# Side-chain swaps in a minibinder against Nocardia cytidine deaminase

The target is cytidine deaminase from Nocardia.

Target sequence: MSWRNTTPQPIQDDMDDLLDHALNLAEERLAQRGEFYPFGMAIGASGERKLIGAGTGDAQQAKAMNFEALRSMRTDIRAAAVVVDMVLPETGSNGIEVHIEHSSGLAIGVLEPYTISRGEVHPEPLEGFTAQRLIW

Starting binder sequence: RPRDEAVLALNPGDIEPLPDNRARIRNRDGETRTAPVADVRRSPDGLLIAVFDADGVEFFDFFPR

Structure prediction before any mutation:
């Protein structure tokens, strides 16, 4: 991922921590239920982890509510992610998309294509991309 | 701090303050849950952003689908 070449290690650690925990939770939900609602995750200014959810709405509304919650908290957190379950338009395959931002100004997206068989999640290699800043 | 802090974005009608720093929340199916609440803020779009002293993963399960 090219963003690592210009990013200080503590920021990389925060981004990797959010990514790992976000994917683990999403995969856990997929294994349990075959789907999951959009959710958010954050690292507080002092390093405490927060899990964000939306109390209502369809998936698109829930995604927007998670972003709004994170924006309202941006003075209390140093890094944040929004995680969605999606269908890849080109292939029709499923994927977990993780949008990750750091208060330093970095924003990236990560896609984990996956399949599910008999309650087990089978992830494919991650794909990274530049994302638009939506929180900071 | 053994758990992830739980944060919910809620419509104002889906949360009711209770005594002793608690709140009752309502999910899409009409089910309710009571939890300790540490902070509530109002977003520009009129949502309430509530911070609960509860396990975030378990709280997330209360909002199925």
């Amino acid at each position: 991922m090219s963003w690592r070449n210009t990013t200080p290690q503590p920021i990389q650690d925060d981004m990797d921590d959010l990514l790992d925990h976000a994917l683990n939770l999403a995969e856990e939900r997929l294994a349990q239920r075959g789907e999951f609602y959009p959710f958010g995750m954050a690292i507080g200014a002092s390093g405490e982890r927060k899990l964000i959810g939306a109390g209502t709405g369809d998936a698109q509304q829930a995604k927007a509510m998670n972003f709004e919650a994170l924006r309202s908290m941006r003075t209390d957190i140093r890094a944040a992610a929004v995680v969605v379950d999606m269908v890849l338009p080109e292939t029709g395959s499923n994927g977990i998309e993780v949008h990750i931002e750091h208060s330093s100004g970095l924003a990236i997206g990560v896609l984990e294509p996956y399949t599910i068989s008999r309650g087990e999640v089978h992830p494919e290699p991650l794909e990274g991309f530049t994302a638009q800043r939506l929180i900071w | 701090r053994p758990r992830d802090e739980a944060v919910l974005a809620l419509n104002p009608g889906d949360i009711e303050p209770l005594p002793d720093n608690r709140a009752r929340i309502r999910n899409r199916d009409g089910e309710t849950r009571t939890a300790p609440v540490a902070d509530v803020r109002r977003s520009p779009d009129g949502l309430l952003i509530a911070v609960f002293d509860a396990d975030g993963v378990e709280f997330f399960d209360f909002f199925p689908r």

All structures here are predicted, and every binding outcome is computed from them rather than measured.

## D45F

The first step replaces binder D45, a loop residue that rests against target E68 and hydrogen-bonds to it through the backbone, despite their like charges. D45F is predicted to bind far more weakly, and the starting design stays. The variant cannot be placed reliably on the target, so its contacts are unknown. Aspartate may support a loop shape that matters more than the repulsion.

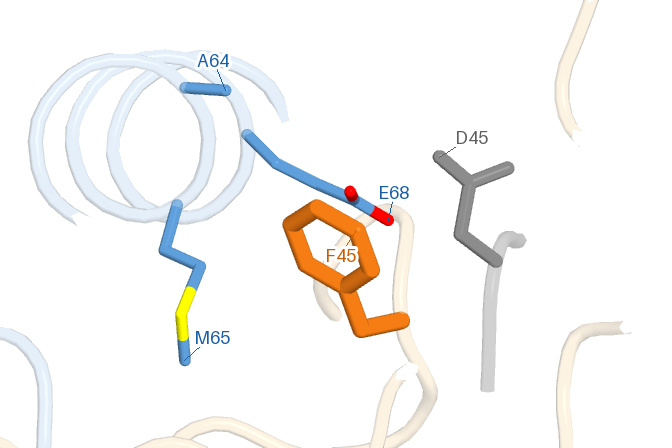
D45F overlaid on the earlier design's pose, with the old side chain in gray, the new one in orange and target A64, M65 and E68 in blue. The close-ups each come from a single predicted structure, whose polar contacts are dashed; only those that persist from model to model count as bonds in the text.

## V57L/F63L/P64Q

In the binder's helix, V57 grazes target R29 and L51, F63 lies against target G55, and P64 just reaches target R33 and Y37. Together the swaps are predicted to improve binding, and all are carried forward. L57 remains peripheral, L63 covers target G53, A54 and G55, and Q64 meets target Y37. Binder R28 adds a hydrogen bond to Y37 and contact with target G57. The helix may sit more snugly, though no single swap can be credited.

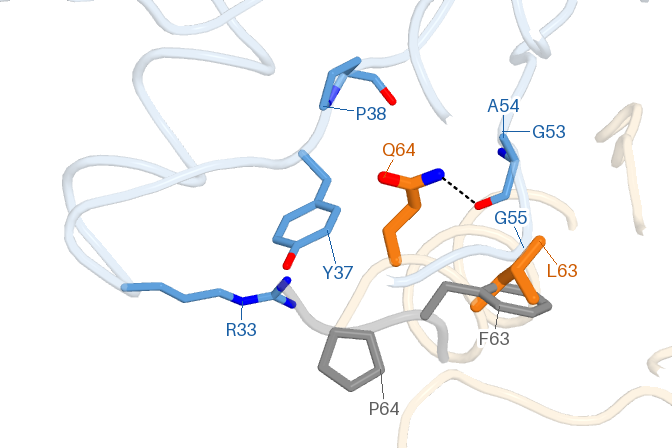
F63L/P64Q with target R33, Y37, P38, G53, A54 and G55.

## D61Q

Binder D61, also helical, forms a salt bridge with target R29. D61Q is predicted to bind more tightly and becomes the best design so far. Q61 hardly contacts R29, but binder F60 now packs against that arginine and the backbone of binder Q64 hydrogen-bonds to it, while binder R28 loses its recent gains. Releasing the salt bridge may let R29 settle better against the helix.

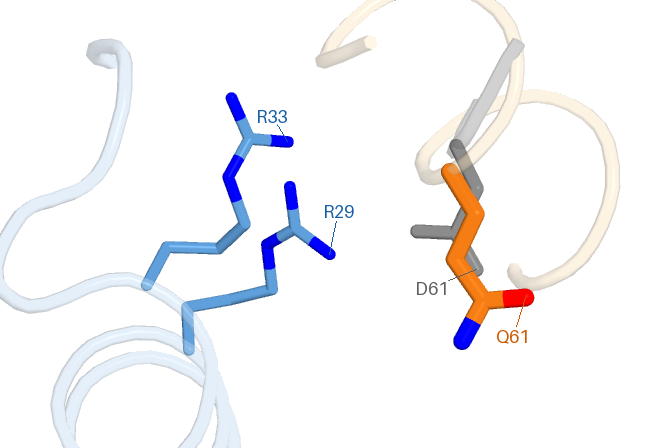
D61Q beside target R29 and R33.

## R41H

On a binder strand, R41 hydrogen-bonds to the backbone of target S72 and forms a salt bridge with target D76. Histidine here is predicted to impair binding severely, so arginine stays. H41 still hydrogen-bonds to S72 but loses the salt bridge, probably because it is shorter and mostly uncharged.

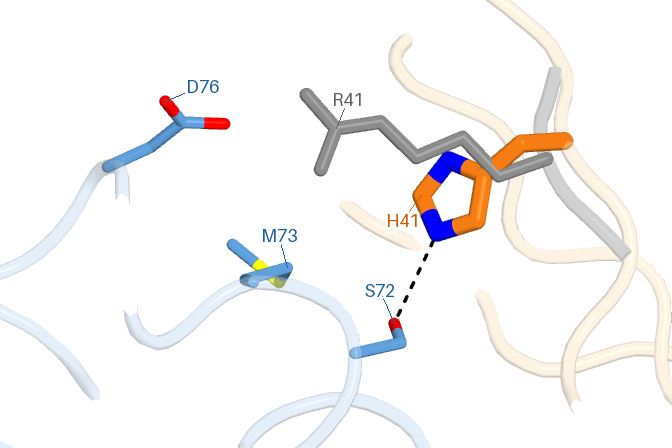
R41H with target S72, M73 and D76.

## D14L

Binder D14 lies in a loop and hydrogen-bonds to target T56. D14L is predicted to bind much more weakly than the best design so far and is dropped. Leucine leans on T56 without the hydrogen bond, and binder E5 stops packing against target K50. Nonpolar contact seems a poor substitute for a polar partner to threonine.

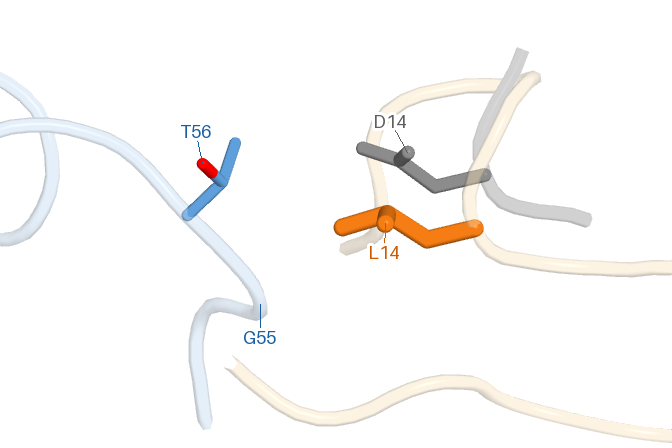
D14L near target G55 and T56.

## A6G

Binder A6 only brushes target L51, but it belongs to the first strand, whose backbone pairs with the target's from R49 to G55. The glycine variant is predicted to bind far more weakly and is set aside. Contact with L51 remains faint, so the contacts do not explain the loss. Glycine's flexibility may destabilize the pairing strand.

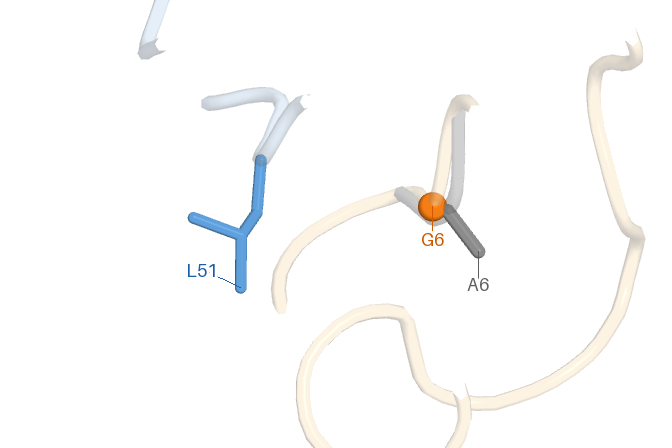
A6G next to target L51.

## L10K

Farther along that strand, binder L10 makes marginal contact with target G55 and M65. A large loss of binding is predicted for L10K, and leucine is retained. No dependable binding position emerges for the variant. The leucine may help hold the binder's fold together, a role that a charged side chain would fill poorly.

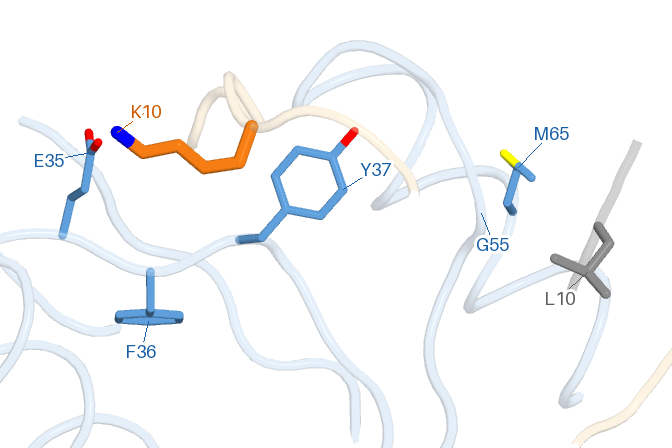
L10K overlaid on the earlier design's pose, with target E35, F36, Y37, G55 and M65.

## A6L

This step returns to binder A6 and its light contact with target L51. Leucine is predicted to impair binding greatly and is not kept. L6 does pack against L51, and binder R28 gains a hydrogen bond to target Y37. However, binder E5 loses its contacts with target E48 and its packing on target K50, and binder L63 leaves target G53. The added bulk may disturb the neighbouring fit.

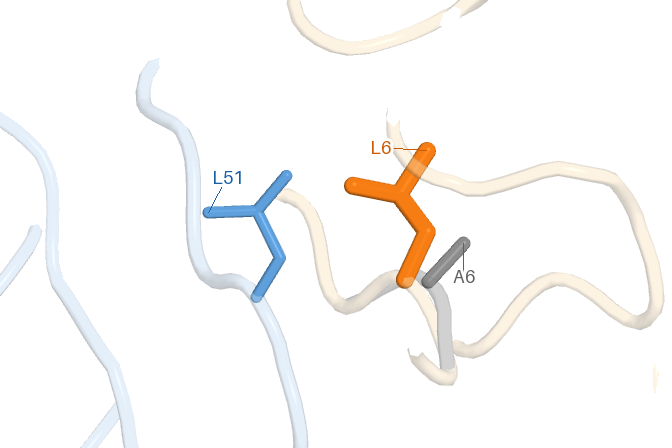
A6L next to target L51.

## A9T

Binder A9 makes backbone hydrogen bonds with target G53 and G55 and sits against target M65. With threonine, the design is predicted to bind far more weakly, so the swap is discarded. T9 keeps these contacts and reaches target A69, and binder N11 hydrogen-bonds to target T56. Binder E5 and F60 lose their packing on target K50 and R29, respectively. A plausible cost is burying a hydroxyl between nonpolar side chains.

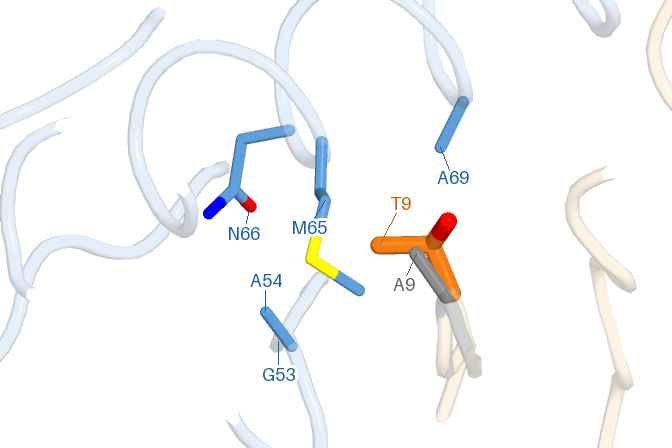
A9T among target G53, A54, M65, N66 and A69.

## D14S

Binder D14, the hydrogen-bond partner of target T56, now becomes serine. The variant is predicted to bind more weakly, and aspartate stays. S14 scarcely reaches T56. Since serine and leucine both lose the hydrogen bond, this position probably needs reach as well as polarity.

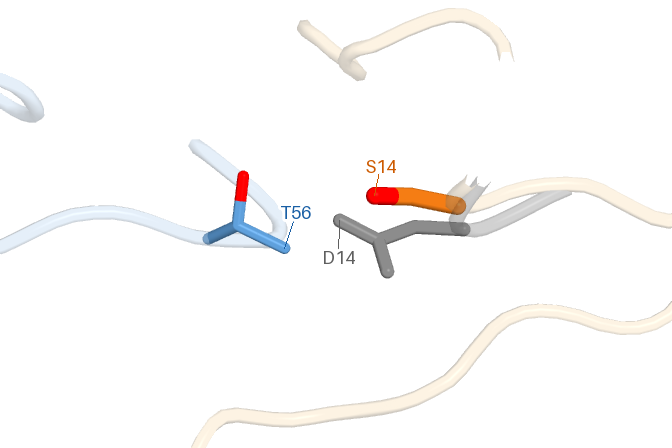
D14S near target T56.

## E5K/L8I/A9V

Binder E5 pairs with the backbone of target R49 and L51, packs and forms a salt bridge with target K50, and lies near the like charge of target E48. Binder L8 rests on target G53, while A9 pairs with target G53 and G55 and touches M65. The combination is predicted to impair binding sharply and is not adopted.

Backbone pairing survives, but K5 loses the interactions with K50 and I8 only skims G53. V9 adds target A54 and A69, binder L10 packs against G55, and the backbone of binder D45 bonds to target E68. Placing lysine beside K50 is a possible cause, though this step cannot separate the swaps.

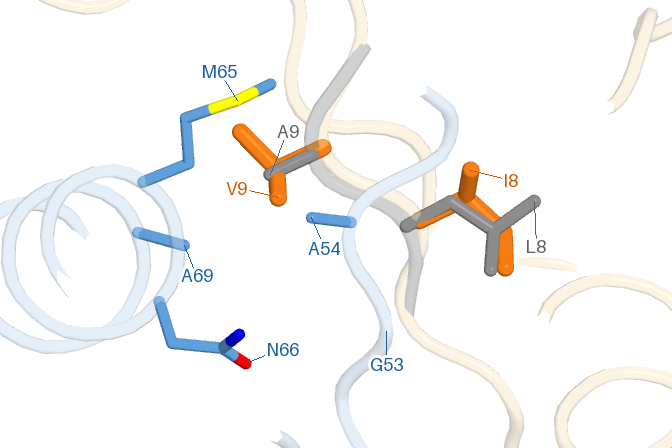
L8I/A9V with target G53, A54, M65, N66 and A69.

## A6I

Isoleucine is next to replace binder A6, at the edge of target L51. It is predicted to impair binding, though less than glycine or leucine does, and alanine remains. I6 packs against L51, while binder F60 loses its packing on target R29. Alanine may offer a balance, being stiffer than glycine yet too small to displace its neighbours.

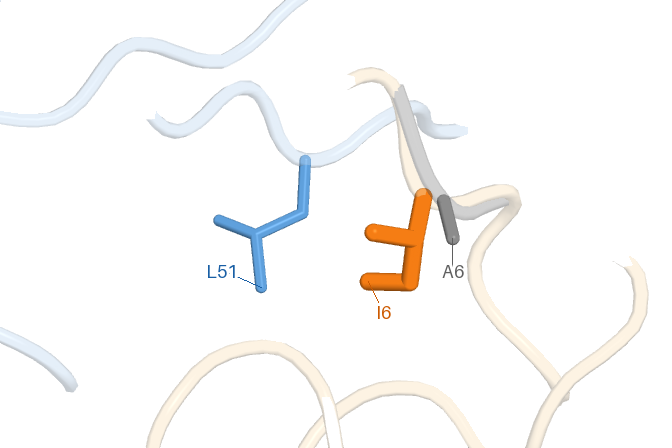
A6I next to target L51.

## E5L/L57P/R65K

Binder E5 pairs with target R49 and L51 and forms a salt bridge with K50. Binder L57, in the helix, grazes target L25 and L51, and the terminal R65 grazes target R33. The variant is predicted to bind much more weakly, leaving the best design so far unchanged.

L5 retains only the backbone pairing with L51, which P57 still brushes. The backbone of K65 bonds to R33, binder V7 meets K50, and binder N11 bonds to target T56. The lost salt bridge and pairing, or proline's constraint on the helix, could outweigh these gains, but none is tested alone.

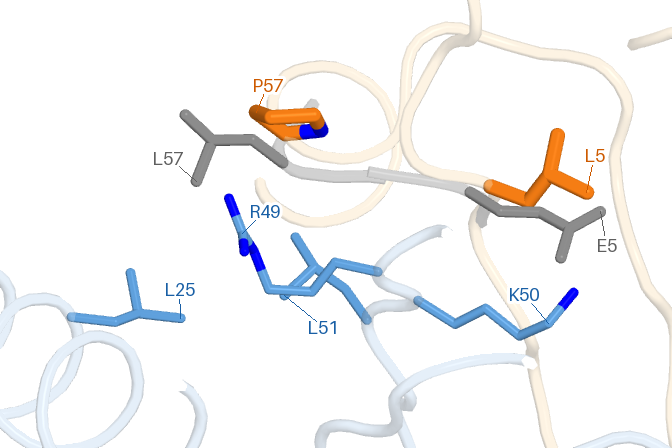
E5L/L57P with target L25, R49, K50 and L51.

## R65W

Here binder R65, in slight contact with target R33, is swapped by itself. Tryptophan is predicted to impair binding and is left out. W65 packs against target I52 and G53 and bonds through its backbone to target R29, but binder L63 loses G53 and binder Q64 loses target Y37. The large ring appears to compete for surface that the helix already uses.

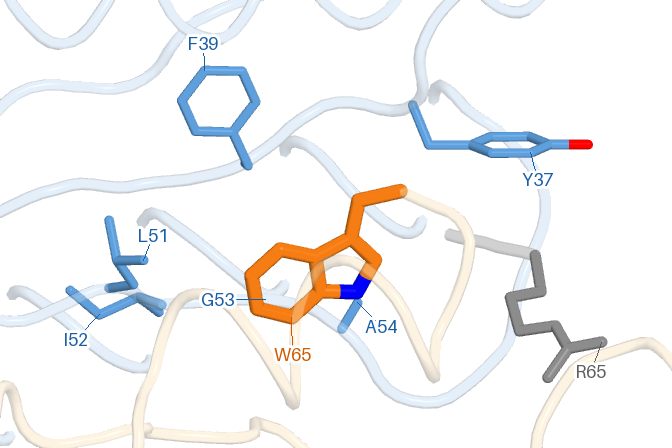
R65W, with the old binder overlaid on the new pose, beside target Y37, F39, L51, I52, G53 and A54.

## V7F

Binder V7 pairs with the backbone of target L51 and G53 and nestles against target I52 and M73. Far weaker binding is predicted for V7F, so valine stays. F7 keeps the pairing and M73 but trades I52 for target K50. Binder E5 and F60 lose packing on target K50 and R29, and binder R41 loses its bond to target S72. Such scattered losses suggest that the ring is too large and shifts the binder.

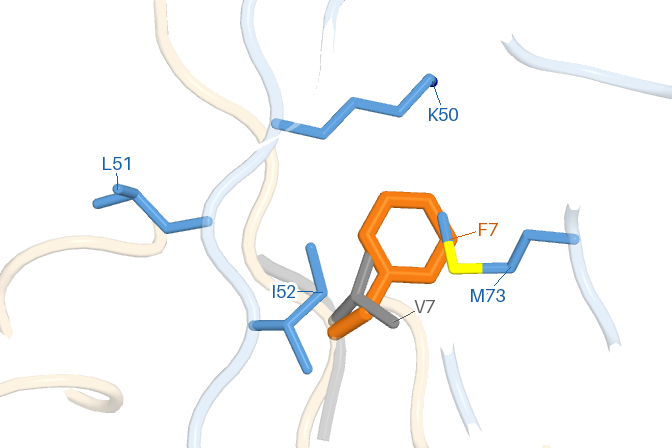
V7F among target K50, L51, I52 and M73.

## A9V

Binder A9, paired with target G53 and G55 and touching target M65, now becomes valine with no accompanying swap. This design is predicted to bind more tightly and is kept. V9 preserves those contacts and adds target A54 and A69. Binder V7 gains target K50, binder R28 gains target G57, and the backbone of binder D45 bonds to target E68.

Valine resembles threonine in shape but lacks the hydroxyl, which suggests that this site favors a little more nonpolar bulk. The result also points to E5K, L8I or their combination with A9V as the source of that earlier loss.

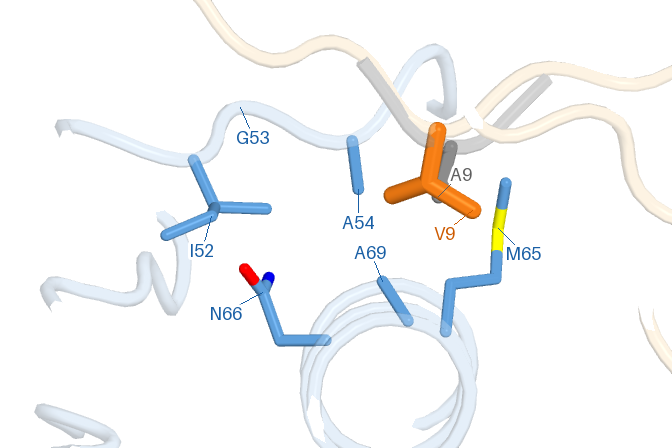
A9V among target I52, G53, A54, M65, N66 and A69.

## The final design and what the target favors

The best design overall carries A9V/V57L/D61Q/F63L/P64Q. It is predicted to bind far more tightly than the starting design, and its interface is modelled with confidence.

Final binder sequence: RPRDEAVLVLNPGDIEPLPDNRARIRNRDGETRTAPVADVRRSPDGLLIAVFDADGLEFFQFLQR

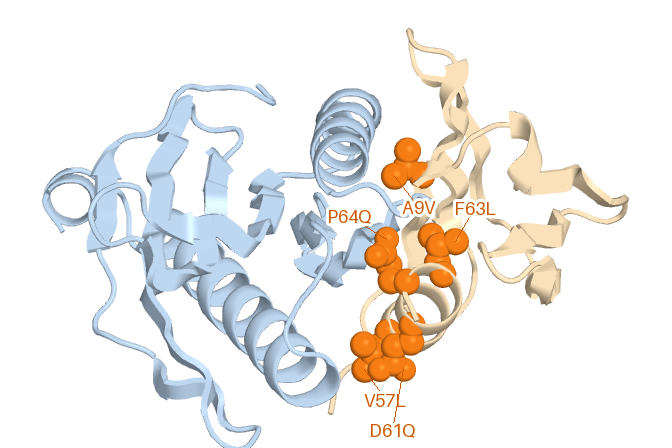
The whole final complex, with the target in pale blue, the binder in pale orange and side chains that differ from the start as orange spheres.

The predictions favor a binder strand that pairs with the target's backbone from R49 to G55 and carries closely fitted side chains. Binder position 7 suits valine against target I52 and M73, and position 9 suits valine against target A54, M65 and A69. Alanine fares best of the residues tried at position 6. Glutamate at position 5 complements target K50, although it is never swapped alone.

Around this strand, the predictions favor keeping binder R41 for target S72 and D76, binder D14 for target T56, and binder D45 beside target E68, as well as binder L10 despite its sparse contacts. In the binder's helix, F60 lies against target L25, R29, F39, L51 and G53. Neutral glutamine is preferred to aspartate at position 61, and L57, L63 and Q64 are supported as a group.

The predictions disfavor glycine or extra bulk at binder position 6, the aromatic swaps tried at 7, 45 and 65, threonine at 9, lysine at 10, and loss of the polar interactions at 14 and 41. A new contact alone is a poor guide, since several swaps gain one while disturbing the fit elsewhere.